A proline on a surface loop of the target, a PLP-dependent transferase from Coriobacteriales, marks the site addressed by this antibody Fv. Neighbouring helices supply much of the remaining surface. All structures and binding effects described here are computed predictions, and none has been measured in an experiment.

Target: MTVSNDNNLGPLLPAGGGGPSLSALAALRRETDVAVWRRVSDVAQTCAKYLTCHPAVLAVRYPGLTTDASYQEASCTLEGGFGPLVDVCLARDGSWMRYDARHAIGDAREEVLRLERALGTL

Starting design: VH: QVQLVQSGAEVKKPGASVKVSCKAFGYTFTDYLIHWVRQAPGQGLEWVGWIAPKYGRTKYAQKFQGRVTMTRDTSISTAYMELSRLRSDDTAVYYCARSPVIGGERGLEVWGQGTMVTVSS VL: DIQMTQSPSSVSASVGDRVTIACRASQDTLGFLNWYQQRPGKAPQLLIYAASFLQSGVPSRFSGSGSGTDFTLTINSLQPEDFATYYCQQGWINTLTFGGGTKLEIK

This is the structural model for those sequences.
């Protein structure tokens, strides 16, 4: 079955639902400039906190959230930030989407507003 | 016109529970958050939590975690806040207020009239 | 959680005066800072959202400014109806926090 392009939701792309892999994040961190890693991690952290409160969102997976199952391990193993990847479970159908702060087109405030615009269509 | 109308004043004894209602008019109830904010006599505003009526998701201030339950009935556009194990320092006016979304640019745009809850022996 | 500190806790002023109220957050608010007015015996009303935008129906004598952690509400040419308590509030993260309030009294 062919999946149409309208499976995307603004900056959110379809995801598998297991949350960001810590081993994948570690590999990504090794290949990312320290300053860039910090910046995308800060944006992702802000967006993740915002998404936990959004009425269209059932769940958020981000290792930088203290309530996330990965937090304890991530806080000991990731240096300089928890990475750019935030997974979001949509309330409408239980599907998972991914936000990737490496593709941010503005600062954290602009990205929060982009997510709000996308999720407000639901 | 957009309006939030709350249930009437309550007098309770310590250890009891109270359930306050907030009925929405003039807008699509499921498109907005309902916040609960309280104010003890002569004191400032204190956020209790919010409910997202569309899917029933809630968030509570840490201070109230374990004592507060927020629910809603979308068929009558009504939100509820229940506070249990009441004590005298829970005496306050309890407001409901709506917002488009937490983290949005708009704040608490519309407020109910408030419900006085008095807890005394 | 973000702590919100308002100053002063009270101020006395006369009609026509210019009044300035400060609000400081313990962390960056990304400019998502709101101001409310509460008249005695009434529910609060939103005055300013996102630091500097006037809510519909709010007189232009009210203005907000600031960014990051430091914010200011200014009332130019104070009117009798402006004697009230004012609250700042941060609202972009998953908990809302109000400042302690500033009571504006007639001199």

Binder residues are labelled HC (heavy chain) or LC (light chain), and unlabelled residues belong to the target. Numbering is sequential along each chain. At the start, HC L33 and HC A52 rest against the proline, P55, with LC N94 nearby on C53. LC L30, LC F32 and LC W92 lie against the helices.

## LC I93->L

The mutant LC I93->L ranks worse than the starting design. The isoleucine, in CDR-L3, only grazes C53. Leucine is the same size but branches differently. The mutant cannot be placed reliably on the target, so contacts do not explain the drop.

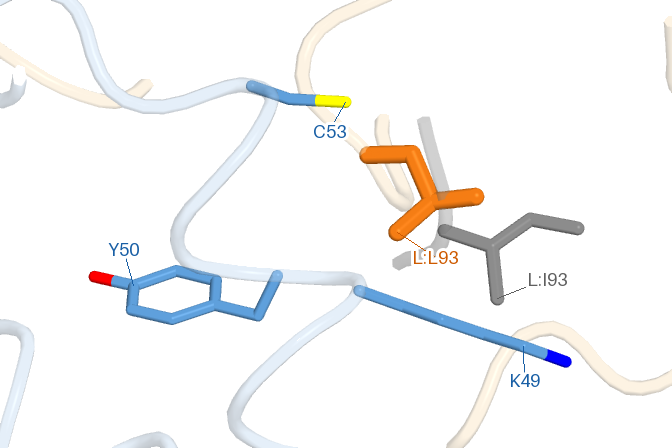
LC I93->L, with the old side chain gray, the new one orange and target residues K49, Y50 and C53 blue. The close-ups each come from a single predicted structure, whose polar contacts are dashed; the text goes by what most predictions agree on, which may be fewer bonds.

## LC L30->M

LC L30->M also ranks worse. In CDR-L1, the leucine leans on R109 while its backbone hydrogen-bonds to that residue. A more flexible methionine might support this arrangement less well, but its modelled position is too uncertain to tell.

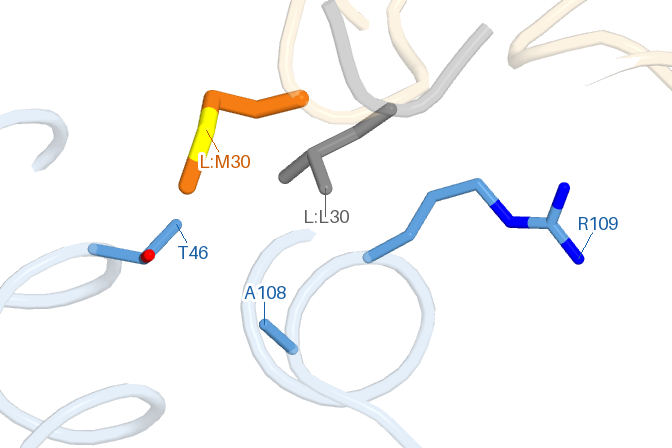
LC L30->M beside target T46, A108 and R109.

## LC F32->Y

With LC F32->Y, the design ranks worse. This CDR-L1 phenylalanine lies against R109 and L113. Tyrosine adds a hydroxyl, which could be costly to bury beside a leucine, although there is no dependable pose to check that against.

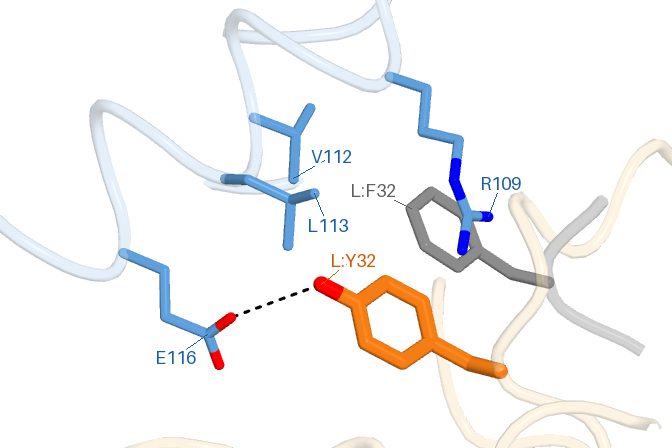
LC F32->Y near target R109, V112, L113 and E116.

## HC R57->F

HC R57->F ranks worse, leaving the starting design in place. The CDR-H2 arginine brushes H54, V57 and L58. Phenylalanine gives up its charge and hydrogen-bond donors, but the mutant's placement is unresolved and the cause remains open.

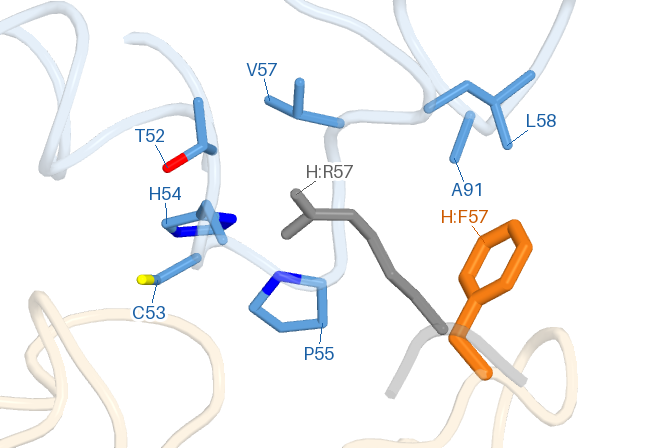
HC R57->F near target H54, P55, V57 and L58.

## HC A52->Y

HC A52->Y ranks better and is carried forward. Alanine at this CDR-H2 position touches only P55, whereas tyrosine reaches A56 too. Aromatic rings pack well against proline, so fuller coverage of the loop is a plausible reason. Elsewhere, HC V101 shifts from E116 to P55, and HC E105 comes close to the similarly charged E116.

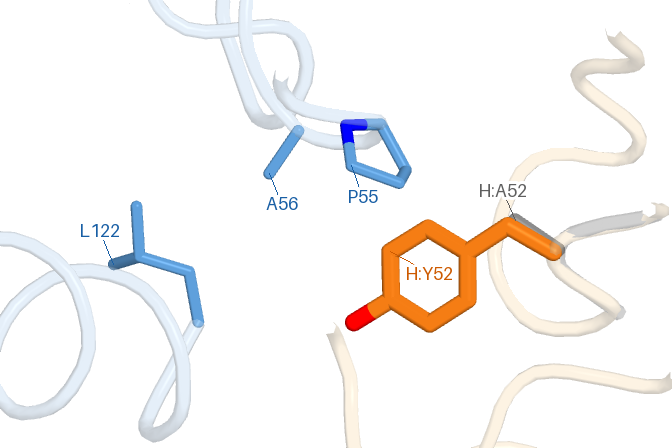
HC A52->Y with target P55, A56 and L122, the old binder laid onto the new pose.

## HC K54->V

HC K54->V ranks about level with the best design so far and is not kept. The CDR-H2 lysine hydrogen-bonds to the backbone of L122, while valine makes no lasting target contact. The bond apparently adds little, as is common where water can take a partner's place.

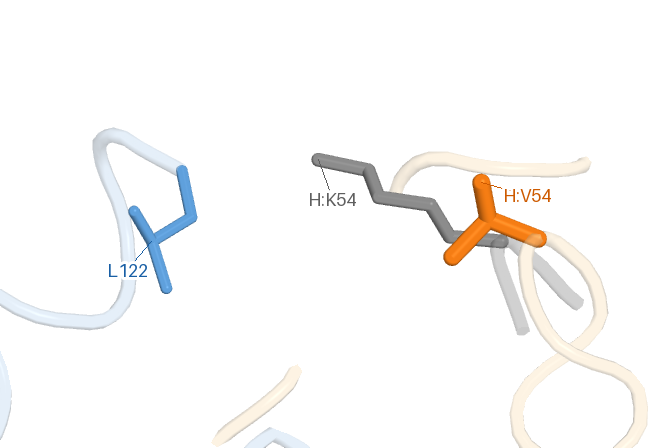
HC K54->V next to target L122.

## LC N94->F

The mutant LC N94->F ranks far better and becomes the best design so far. Asparagine in CDR-L3 meets only C53, but phenylalanine spreads across Y50, C53, H54 and P55. A broad, nonpolar ring probably suits this ring-rich junction of helix and loop.

In addition, LC I93 reaches K49 and HC E105 gains a backbone hydrogen bond to E116, while HC Y52 loses touch with A56.

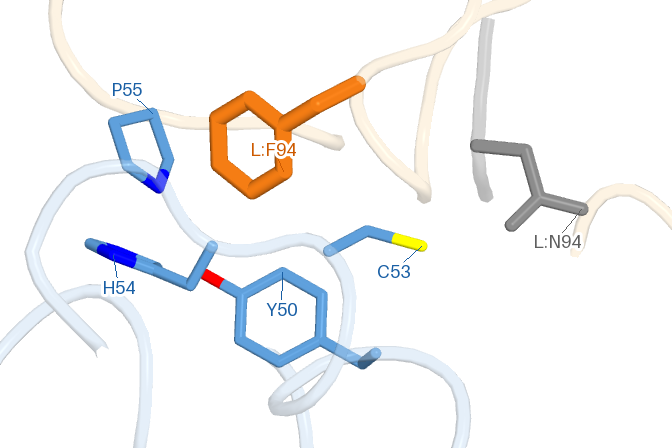
LC N94->F with target Y50, C53, H54 and P55, the old binder laid onto the new pose.

## LC I93->L in a new background

Alongside HC Y52 and LC F94, LC I93->L ranks about the same, and isoleucine stays. Leucine keeps the contacts with K49 and C53 and adds Y50. HC R57 gains P55, LC W92 trades K49 for V112, and HC E105 loses its backbone hydrogen bond to E116. These changes may cancel. The same mutation ranks worse in the starting design, so its effect depends on context.

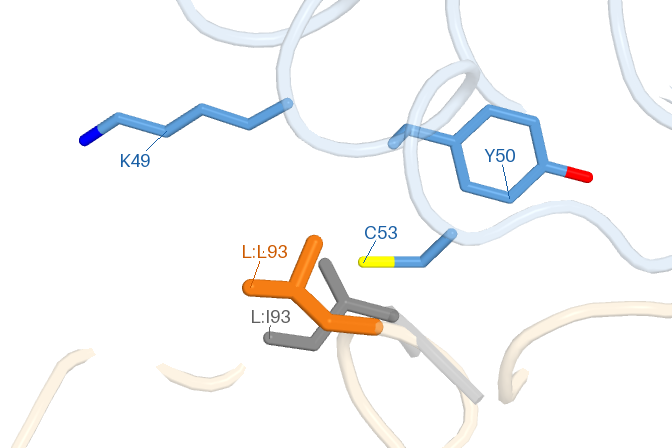
LC I93->L beside target K49, Y50 and C53.

## HC E105->K

HC E105->K ranks worse. The CDR-H3 glutamate sits near E116, so reversing its charge looks attractive on paper. Yet it also rests on L113 and makes a backbone hydrogen bond to E116. Lysine loses both and merely skims E116, which suggests that an opposite charge is of little use unless it is well placed.

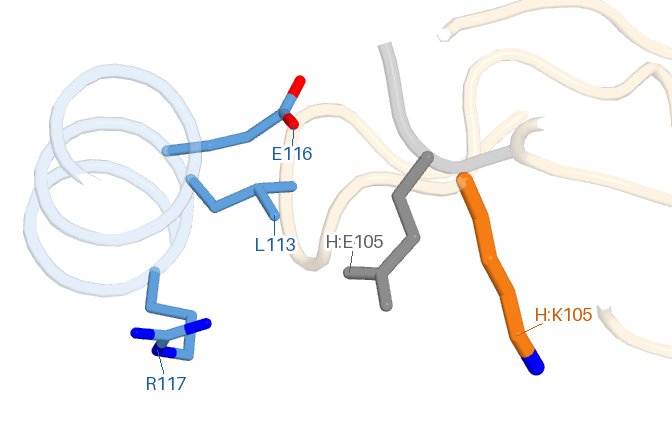
HC E105->K with target L113, E116 and R117.

## LC W92->Q

With LC W92->Q, the design ranks far worse. The CDR-L3 tryptophan covers T46, K49 and Y50 along a helix face. Glutamine hardly reaches Y50, and the adjacent LC I93 loses K49. The smaller, polar side chain seems unable to replace the indole's wide packing surface.

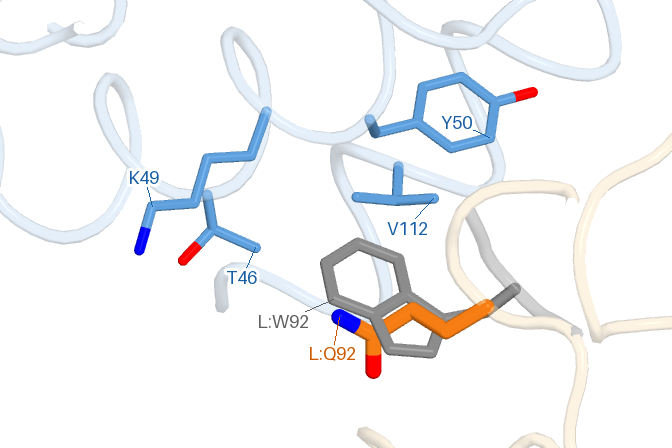
LC W92->Q near target T46, K49, Y50 and V112.

## HC L33->I

HC L33->I ranks worse than the best design so far. Either side chain touches P55 from CDR-H1, but in the mutant LC I93 comes away from C53. Branching closer to the backbone may disturb nearby packing, though the contacts offer only a partial explanation.

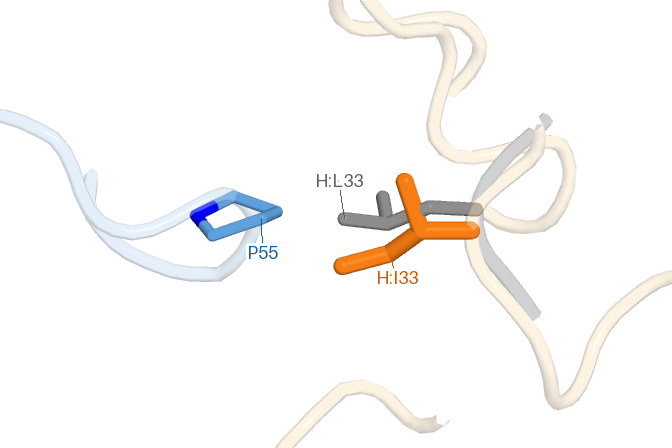
HC L33->I beside target P55.

## HC I102->A

HC I102->A ranks better and is kept. Both isoleucine and alanine at this CDR-H3 position lie against E116, and in the mutant HC Y52 regains A56. A bulky hydrophobic group may be unhelpful beside a charged glutamate, and trimming it may let the heavy chain settle more comfortably.

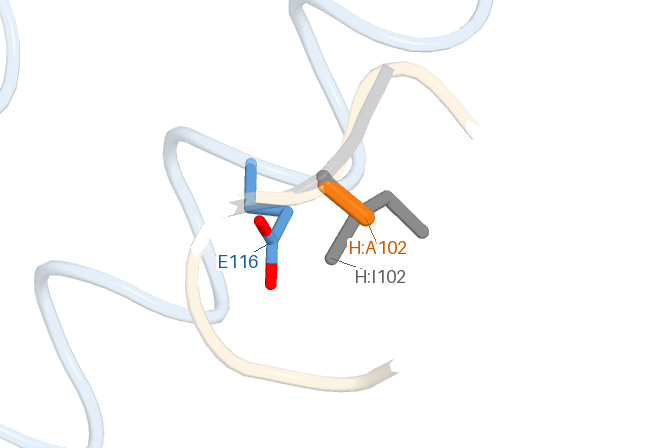
HC I102->A next to target E116.

## LC F94->M

The mutant LC F94->M ranks far worse. Methionine preserves the phenylalanine's contacts with C53 and P55 but gives up Y50 and H54. Hydrophobicity alone appears insufficient here, probably because a flexible chain cannot match a flat ring against those aromatic residues.

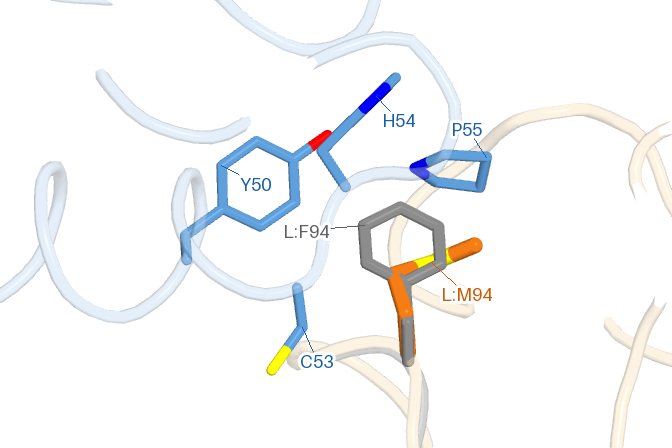
LC F94->M with target Y50, C53, H54 and P55.

## LC F94->Y

LC F94->Y ranks far worse too, so phenylalanine stays. Tyrosine retains Y50, C53, H54 and P55 and even adds a hydrogen bond to Y50, so lost contacts cannot account for the result. The hydroxyl may crowd the site, or cost more to strip of water than its bond repays.

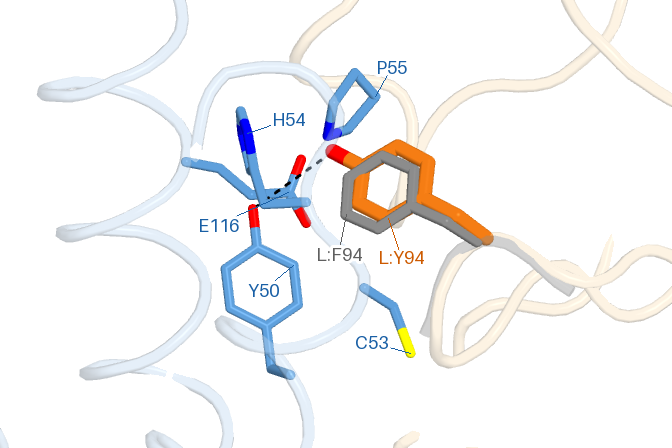
LC F94->Y near target Y50, C53, H54, P55 and E116.

## HC Y55->T

With HC Y55->T, the design ranks worse. The CDR-H2 tyrosine lies against A56, A91 and R92 and hydrogen-bonds to the backbone of L122. Threonine holds no persistent contact, and HC Y52 also loses A56. The shorter side chain presumably cannot span these target loops.

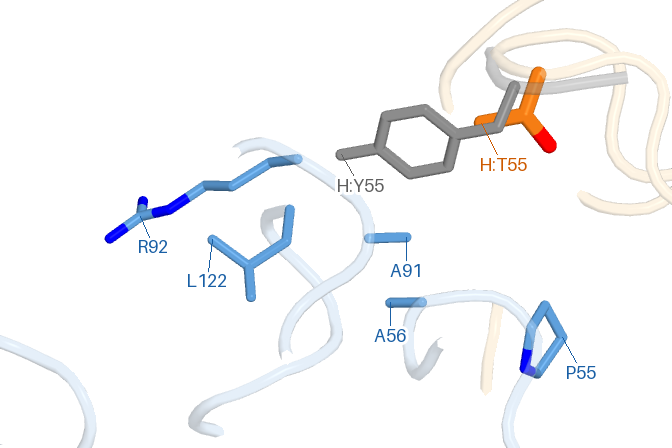
HC Y55->T with target P55, A56, A91, R92 and L122.

## HC E105->H

HC E105->H ranks worse and is set aside. In the best design so far, the glutamate forms a salt bridge with R117 besides contacting L113 and E116. Histidine touches L113 and E116 and hydrogen-bonds to the latter, but lacks the salt bridge. Elsewhere, HC R57 gains a hydrogen bond to the H54 backbone and HC Y55 loses A56. Taken with the lysine mutant, this suggests that glutamate's fit to the helix outweighs any repulsion from E116.

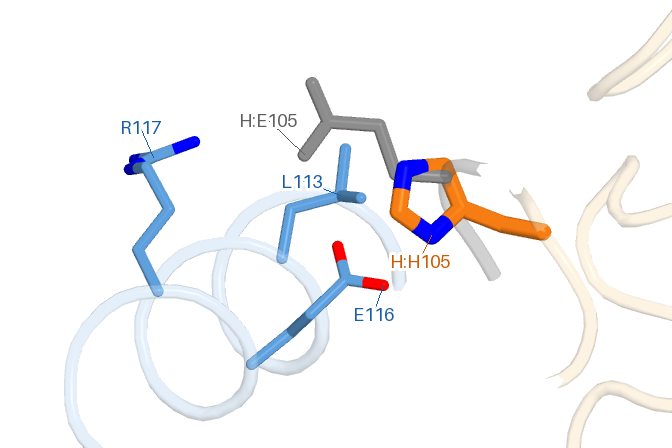
HC E105->H beside target L113, E116 and R117.

## What the predictions favor

The best design overall carries HC A52->Y + HC I102->A + LC N94->F and ranks far better than the start.

Final design: VH: QVQLVQSGAEVKKPGASVKVSCKAFGYTFTDYLIHWVRQAPGQGLEWVGWIYPKYGRTKYAQKFQGRVTMTRDTSISTAYMELSRLRSDDTAVYYCARSPVAGGERGLEVWGQGTMVTVSS VL: DIQMTQSPSSVSASVGDRVTIACRASQDTLGFLNWYQQRPGKAPQLLIYAASFLQSGVPSRFSGSGSGTDFTLTINSLQPEDFATYYCQQGWIFTLTFGGGTKLEIK

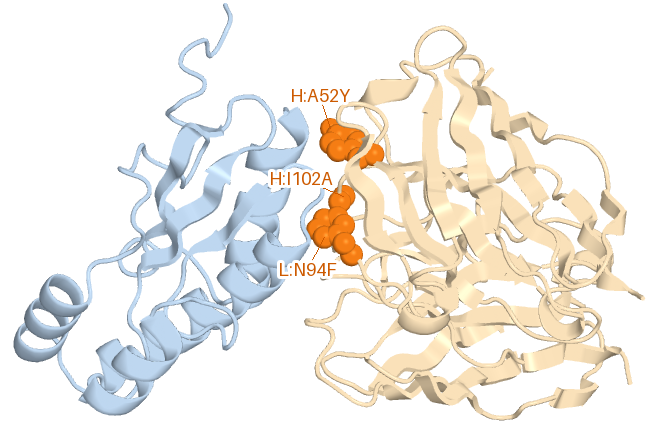
The final complex, with the target pale blue, the binder pale orange and the side chains that differ from the start as orange spheres.

The predictions favor aromatic packing around P55 and the adjoining helix. The largest gain in predicted binding comes from phenylalanine at LC 94, where asparagine, methionine and tyrosine all fall far short. Tryptophan at LC 92 covers the helix, tyrosines at HC 52 and HC 55 cover the loops, and leucine is preferred to isoleucine at HC 33.

Along the helix from R109 to R117, the models favor leucine at LC 30, phenylalanine at LC 32, a small alanine at HC 102 and glutamate at HC 105. Arginine is preferred to phenylalanine at HC 57, where in the final design it hydrogen-bonds to the backbone of P55 and V57. HC 54 tolerates valine, and LC 93 accepts leucine in the improved background.

The changes to avoid are replacing the large rings with smaller side chains, adding hydroxyls to LC F32 or LC F94, and reversing the charge at HC 105 merely because E116 is close.